Biochemist: The target is a bacterial TauD/TfdA family dioxygenase: MSIPSSGSGRTICGSASSASMPTNMSGTKASGNSGAASSRASPCRRDHRGRKSMSLQIEPVGADYVAKIRGVDLSKPLDPATVEAIIKASDHYAVLVFHDQPLTDEQLVAFGATFGPLDVGLQEKLMKKVQDRYASAAISDISNVDAASGDVADRRHKQAVMNVGNRFWHSDSSYDRHPYRYSILTAKTAASKGGATEYADLRAAYDALDDDTKALIADRTATFYSHFTRQWLGIEDRPEDRRVFPPVRWPMVRTHPGSGRKVLWCDSKVCEISGMSIPEGRALAHELIEHIGQRERVYAHVWQPNDVVMYDNRSVLHRGRRFDMSERREMRRVATVDDSTALGEAPLSAATPAELLAAQ

The starting design is a minibinder of 74 residues: MHTLMRVAYLAFFARENEEDPEVIEAAKKVQEYLEENGDDDEDELAEISEELVSYIKENGSDSLLKLAERYKKD

Backbone model:
Amino acid sequence: MSIPSSGSGRTICGSASSASMPTNMSGTKASGNSGAASSRASPCRRDHRGRKSMSLQIEPVGADYVAKIRGVDLSKPLDPATVEAIIKASDHYAVLVFHDQPLTDEQLVAFGATFGPLDVGLQEKLMKKVQDRYASAAISDISNVDAASGDVADRRHKQAVMNVGNRFWHSDSSYDRHPYRYSILTAKTAASKGGATEYADLRAAYDALDDDTKALIADRTATFYSHFTRQWLGIEDRPEDRRVFPPVRWPMVRTHPGSGRKVLWCDSKVCEISGMSIPEGRALAHELIEHIGQRERVYAHVWQPNDVVMYDNRSVLHRGRRFDMSERREMRRVATVDDSTALGEAPLSAATPAELLAAQ
Amino acid sequence: MHTLMRVAYLAFFARENEEDPEVIEAAKKVQEYLEENGDDDEDELAEISEELVSYIKENGSDSLLKLAERYKKD
Repeated sequence: MSIPSSGSGRTICGSASSASMPTNMSGTKASGNSGAASSRASPCRRDHRGRKSMSLQIEPVGADYVAKIRGVDLSKPLDPATVEAIIKASDHYAVLVFHDQPLTDEQLVAFGATFGPLDVGLQEKLMKKVQDRYASAAISDISNVDAASGDVADRRHKQAVMNVGNRFWHSDSSYDRHPYRYSILTAKTAASKGGATEYADLRAAYDALDDDTKALIADRTATFYSHFTRQWLGIEDRPEDRRVFPPVRWPMVRTHPGSGRKVLWCDSKVCEISGMSIPEGRALAHELIEHIGQRERVYAHVWQPNDVVMYDNRSVLHRGRRFDMSERREMRRVATVDDSTALGEAPLSAATPAELLAAQ
Repeated sequence: MHTLMRVAYLAFFARENEEDPEVIEAAKKVQEYLEENGDDDEDELAEISEELVSYIKENGSDSLLKLAERYKKD
């Protein structure tokens, strides 16, 4: 099944060896009517077991890297063909928007787990010594609501802490030795004004670089540090911060394994660039982040309750936009782990996160 | 019109790389303002960042001037 449509057909996608599977492509109909089927509303057909086989409805939204997805109920187990179609859509579009998907926390976890193991945030829990349990270890509660009281949390404290990492262009896994593949974010409540999440396509950003800049960064690595953006506000690191979240190094140009496209790998956590002085590397990183965030490459998602957005941390940066913190805004996130090889130079902590968590 | 990111980074870069005490002190004021207020008041944020930019234009190094010129185009 191909993602492009209209006929899209596929596909056949040719003589190449699509021997491995269904689908599609890229699709040119080179010839013939490879009726890669497609595209018009077709009646559902049954498979050998009598169940219907349905196609996702994929609608590009403004930018080439964002699509709305309809024709799927995320609260239910998904058949393998639907899962494959979502993965292929994510390889192409990077940001998938599903409107009107009310999910329980358990259903959000189940949907995320469809795409691979979920991150459970063990290193972050180690930093918070007092951590109690919660309904699911896989869910990050990104809300301005105090869980104990149910009220909107203290605006000043929460704004200072949450805004540093959330308001700057970042990938959820840029500073981590165990990178994320997908993040899946859902809104339980949304602010009446503001509070959009903006996304920027790192693949298009790479393609738009001039040749001199491409040559400049082609063989360089960048050092990412999770607490670097706190230093911008004059907040000093604690000794434990670097031990639990050691800096990591990545190539500044990566290749996305699903799309094959080059990615400009740079976000607000970059604190050094190989082969440059610290001030020069930081100035270049800032120029690259401004390049990534040019308005023509930015999608702003205005949240409605029960929106679900699935985005590929390897293909986009994102940032949260300002909203009135006295208004309730409740967000939940799960993230899947990616098998990408890390360049990793910093050791893990002296004990595994599981061992440290058990000792509490 | 200045974003939280641009203002925070400019102040940080100035604190890390400049020797002129007026530039350093102006950057410090921006950082203190941001820690206390964030970007709650965009007009105040713009005002204090423009003060920092004016000190940079008079006393900043070439690399800091280059960084500050991005705010000029907004």

How does it sit?

Structural biologist: Its first helix lays Leu4, Met5, Ala8, Tyr9 and Phe12 across a target surface that includes Phe168, Trp232, Arg282 and His286. A binder loop carrying Asp39 and Asp40 reaches the target's Arg167 and Arg322. Every residue we discuss numbered above 150 is the target's; the rest are the binder's. All structures and outcomes here are computed and would need experimental confirmation.

Biochemist: With that as the reference, what does Met5 to Gln do?

Structural biologist: It ranks better and becomes the reference. Methionine lies against Phe168, Trp232 and Ile289. Glutamine keeps both aromatic neighbours and trades Ile289 for hydrogen bonds to Ser268 and the Trp169 backbone. Its amide probably suits this site by satisfying polar groups beside the rings.

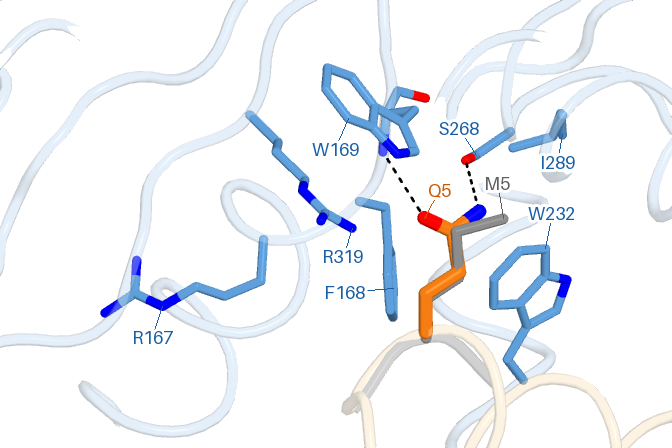
Met5 to Gln, with the old side chain gray, the new one orange, and target residues including Phe168, Trp169 and Ser268 blue. Dashes in these pictures mark polar contacts in a single prediction; a bond that most other predictions lack is treated as absent in the text.

Biochemist: What about Ala8 to Leu, Glu16 to Val, Asn17 to Met and Leu67 to Val?

Structural biologist: That variant scores far below the reference. It has no reliable placement, so explanations are tentative. Leucine may crowd the space Ala8 occupies against Phe168 and Trp232, and valine cannot reproduce Glu16's salt bridge to Arg282.

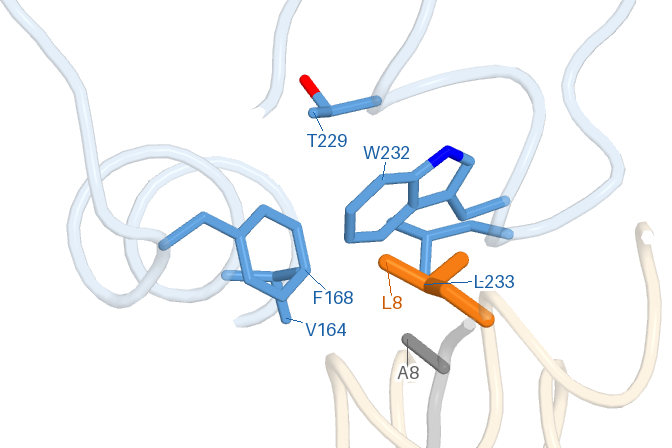
Ala8 to Leu, laid onto the reference pose near target Phe168 and Trp232.

Biochemist: And Leu4 to Asn, Ala8 to Glu, Tyr9 to Thr and Glu35 to Arg?

Structural biologist: It is far less likely to bind, by the model, and again its position is uncertain. In the reference, Leu4, Ala8 and Tyr9 cover Phe168 and Trp232. Polar or charged replacements plausibly spoil that hydrophobic packing, though no single mutation can be blamed.

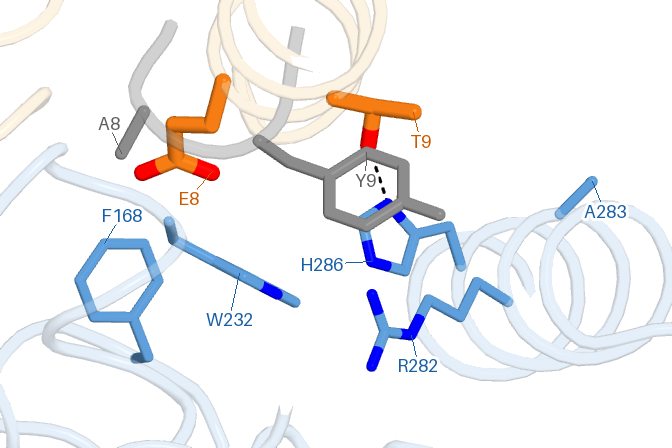
Tyr9 to Thr and Ala8 to Glu, with target Phe168, Trp232 and His286.

Biochemist: How does Gln5 to Lys with Phe12 to Leu fare?

Structural biologist: It ranks far worse, with no dependable complex to inspect. Lysine may be poorly accommodated where the neutral amide hydrogen-bonds, and leucine may fail to fill Phe12's place among Phe228, Gln231, Trp232 and Arg282.

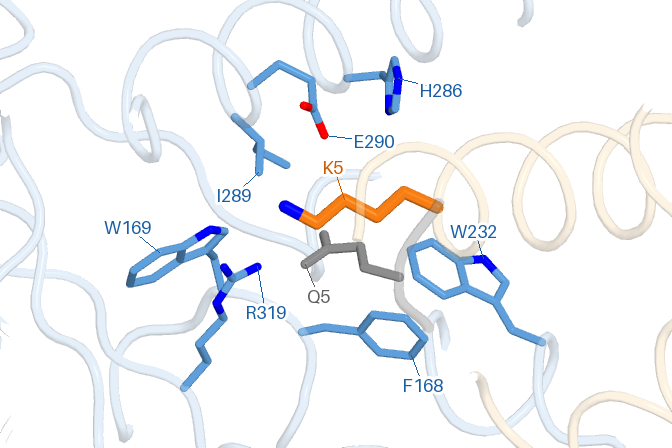
Gln5 to Lys, with target Phe168, Trp169 and Trp232.

Biochemist: And Gln5 to Phe with Phe12 to Gln?

Structural biologist: This pair is inferior by the score. Phe5 reaches His286, Ile289 and Glu290 but gives up glutamine's hydrogen bonds. Gln12 hydrogen-bonds to Gln231 while losing Phe228 and Arg282, and the binder shifts. The added packing apparently cannot offset those losses.

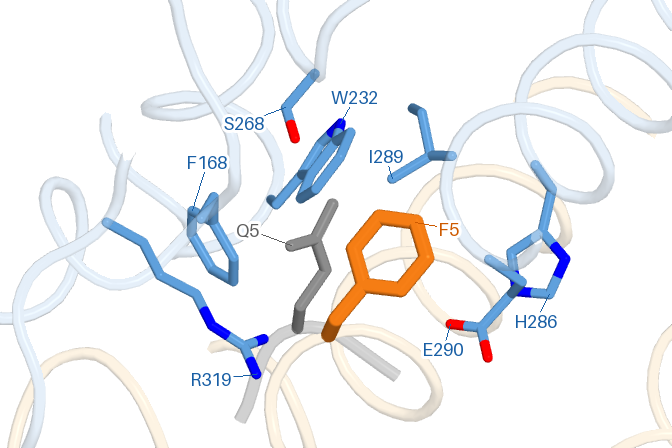
Gln5 to Phe among target Phe168, Trp232, His286 and Ile289.

Biochemist: What of Asn17 to Ser, Asp40 to Lys, Leu67 to Pro and Arg70 to Tyr?

Structural biologist: It ranks about the same, so the reference stays. Position 40 loses a salt bridge to Arg155 and brings positive charge near Arg156, although its backbone still bonds to Arg322. With the binder repositioned, Tyr70 rests against His286 and Glu290, and Lys66 takes over Arg70's pairing with Glu287. Gains and losses may cancel.

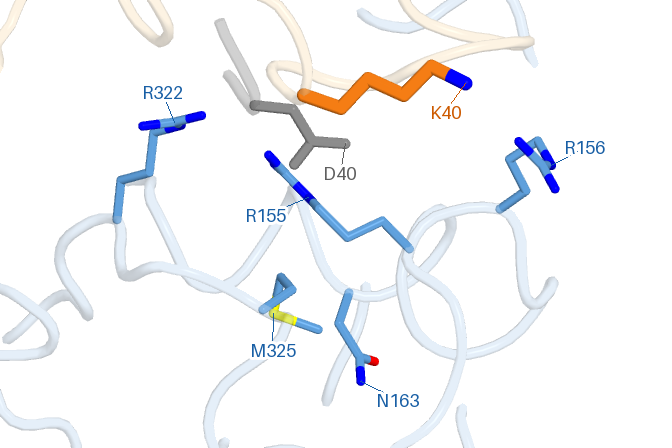
Asp40 to Lys near target Arg155, Arg156 and Arg322.

Biochemist: What happens with Thr3 to Asp and Tyr9 to Phe?

Structural biologist: The variant is superior by the score, and both mutations enter the reference. Thr3 has no lasting contact, whereas aspartate forms salt bridges with Arg319 and Arg321. Phe9 keeps the ring against Trp232, Arg282 and His286 without tyrosine's hydrogen bond to the Arg282 backbone. Gln5 also loses its bond to Ser268. The new charge pairing is a plausible cause of the gain, but neither mutation appears alone.

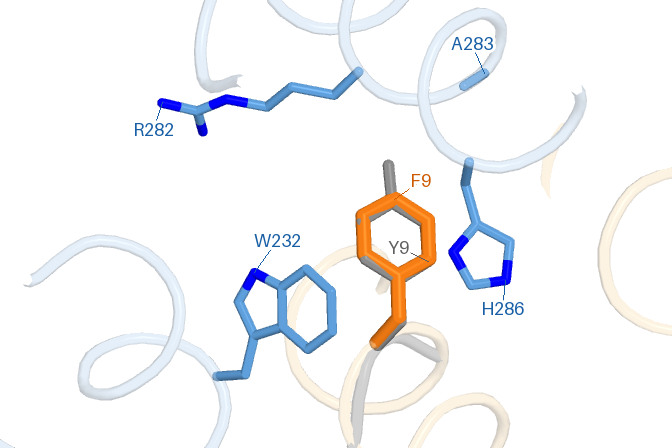
Tyr9 to Phe beside target Trp232, Arg282 and His286.

Biochemist: And Asp3 to Glu with Tyr71 to Ala?

Structural biologist: It scores about level with the reference and is not kept. Glutamate reaches the same arginines, suggesting that either acid serves. Tyr71's hydrogen bond to His286 disappears with no evident net cost.

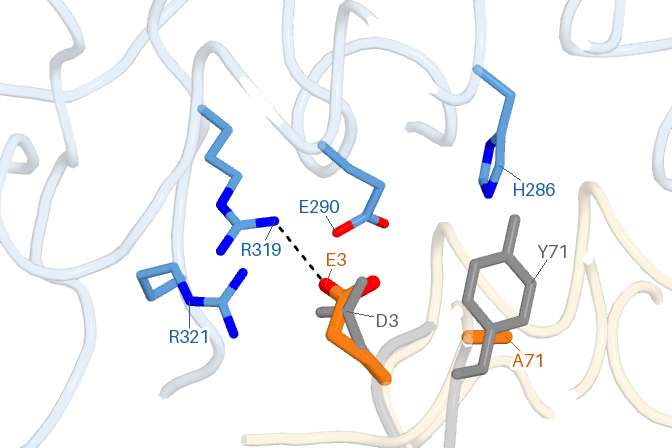
Asp3 to Glu and Tyr71 to Ala, with target Arg319, Arg321 and His286.

Biochemist: How about Phe13 to Val, Glu16 to Lys, Asp39 to Pro and Arg70 to Ser?

Structural biologist: That ranks worse. Val13 loses the ring's contacts with Pro279, Arg282 and Ala283, and Lys16 cannot pair with Arg282. Pro39 touches Val164 and Arg167 but forfeits aspartate's salt bridge to Arg167 and its backbone bond to Arg322. Any of these could contribute.

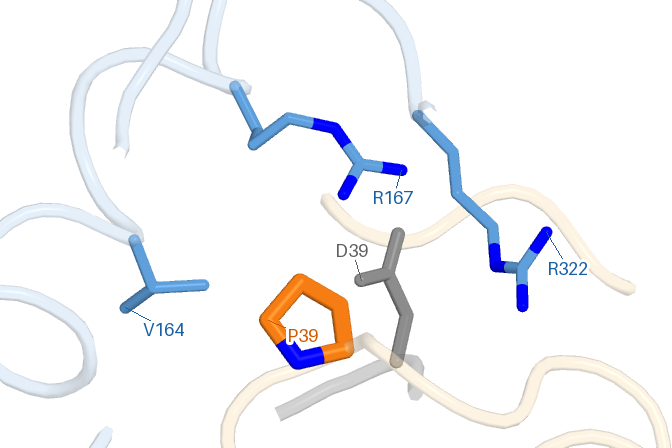
Asp39 to Pro near target Val164, Arg167 and Arg322.

Biochemist: What does Glu32 to Lys do?

Structural biologist: The ranking is essentially unchanged, and the reference stands. Neither side chain engages the target steadily, which probably explains why reversing the charge is tolerated.

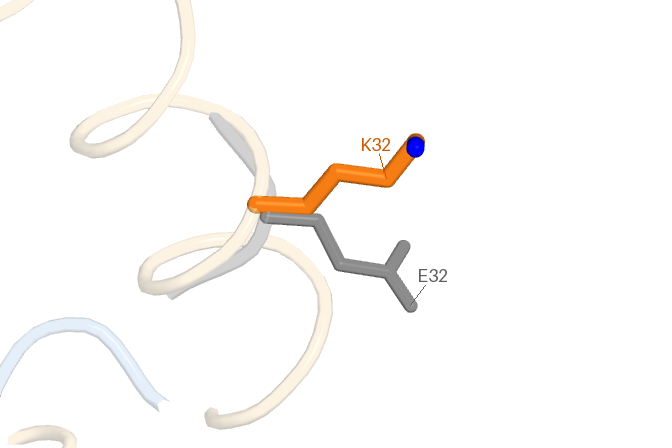
Glu32 to Lys, with no target residue close enough to draw.

Biochemist: And Phe9 to Glu with Phe12 to Glu?

Structural biologist: Together they score far below the reference. Both glutamates still touch Trp232, and Glu9 hydrogen-bonds to His286, but it also approaches the negative Glu290. Position 12 loses Phe228, and neither retains Arg282. Carboxylates are costly to strip of water, so they probably substitute poorly for rings here.

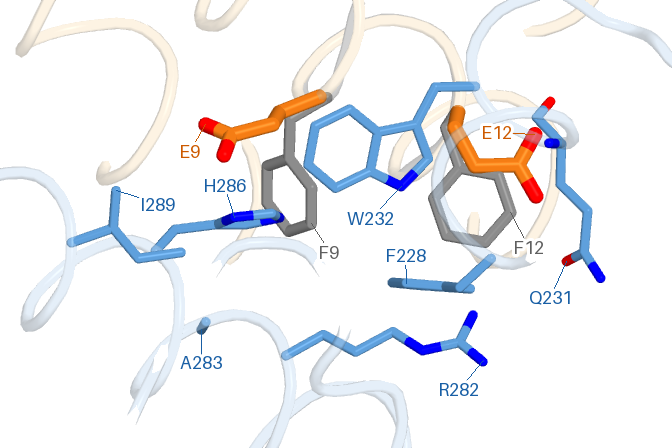
Phe9 to Glu and Phe12 to Glu around target Phe228, Trp232, Arg282 and His286.

Biochemist: What about Asp3 to Tyr, Phe12 to Met, Gln31 to Trp and Glu35 to His?

Structural biologist: By the model, this variant is far less likely to bind. The salt bridges from position 3 vanish, as does Glu16's. Met12 keeps much of the ring's packing but misses Arg282. Trp31 lies against Leu233 and Gly234, without glutamine's hydrogen bonds to the backbone of Gln231 and Trp232. The accumulated polar losses may explain the drop.

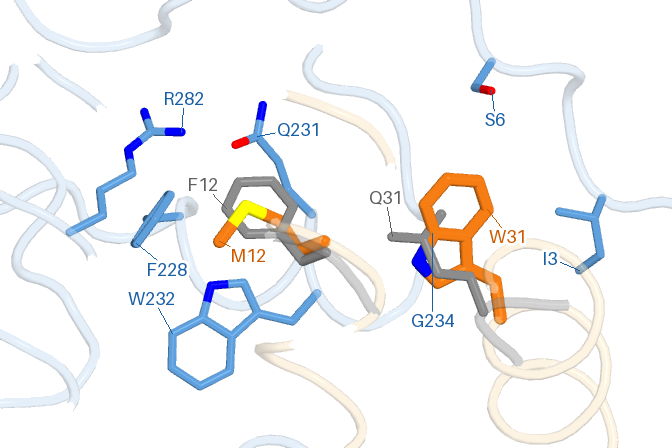
Phe12 to Met and Gln31 to Trp, with target Phe228, Gln231, Trp232 and Gly234.

Biochemist: And Glu44 to Lys?

Structural biologist: It ranks alongside the reference and is not adopted. This position in the third helix makes no persistent target contact with either charge.

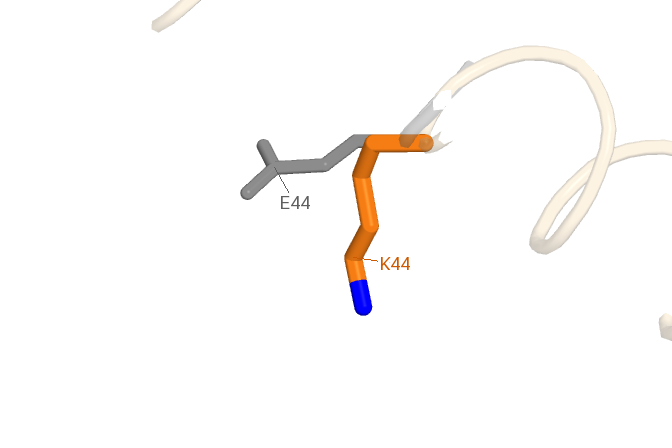
Glu44 to Lys, with no target residue within drawing range.

Biochemist: What does Leu4 to Lys do?

Structural biologist: It is inferior by the score. Leucine nestles against Val164, Arg167 and Phe168, while lysine retains only Phe168. The binder moves, and Asp40's backbone bond to Arg322 breaks. This isolated mutation suggests that hydrophobic bulk suits the site better than a positive charge beside Arg167.

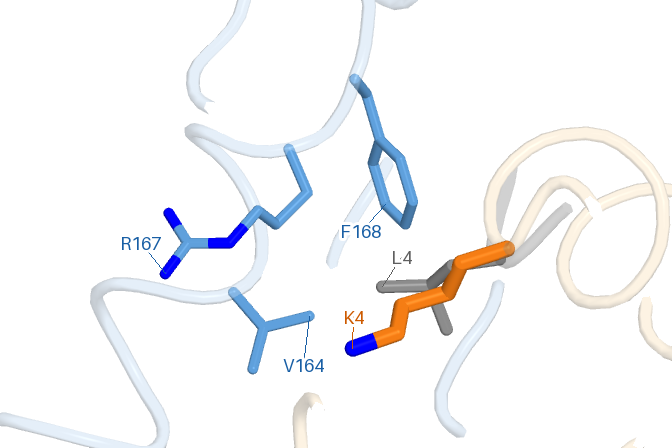
Leu4 to Lys beside target Val164, Arg167 and Phe168.

Biochemist: How about His2 to Lys, Phe13 to Tyr, Glu32 to Lys and Asp39 to Trp?

Structural biologist: That scores above the reference and replaces it. Trp39 exchanges aspartate's links to Arg167 and Arg322 for a hydrophobic patch of Ala160, Val161, Val164 and Leu233, while Asp40 picks up the Arg167 salt bridge. Tyr13 preserves the ring's packing and adds a hydrogen bond to the Pro279 backbone. Neither lysine holds a target contact, so Trp39 and Tyr13 seem the likelier contributors, though their effects cannot be separated.

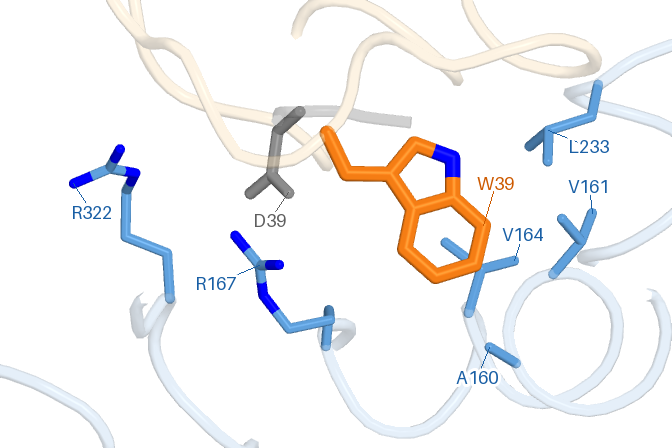
Asp39 to Trp, with target Ala160, Val161, Val164 and Leu233.

Biochemist: Which design is best overall?

Structural biologist: That one, which ranks far better than the start. It carries Lys2, Asp3, Gln5, Phe9, Tyr13, Lys32 and Trp39: MKDLQRVAFLAFYARENEEDPEVIEAAKKVQKYLEENGWDDEDELAEISEELVSYIKENGSDSLLKLAERYKKD

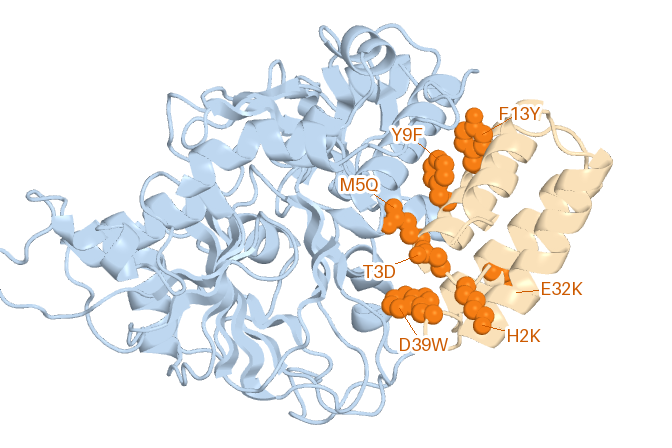
The final complex, with the target pale blue, the binder pale orange and side chains that differ from the start as orange spheres.

Biochemist: So what does this target want from a binder?

Structural biologist: The predictions favor a helix covering the target's Phe168 and Trp232, with hydrophobic Leu4, small Ala8, hydrogen-bonding Gln5 and aromatic rings at 9, 12 and 13. Around it, they favor acids at 3, 16 and 40 facing target arginines, Gln31 bonding to the target backbone, and Trp39 on the neighbouring hydrophobic patch.

They disfavor lysine at 4, charges in the aromatic core and stripping away those salt bridges without compensation. Every variant replacing Phe12 also ranks worse, though always with other mutations present. The preferences at 4 and 5 rest on single mutations; the others are inferred from contacts and combined changes.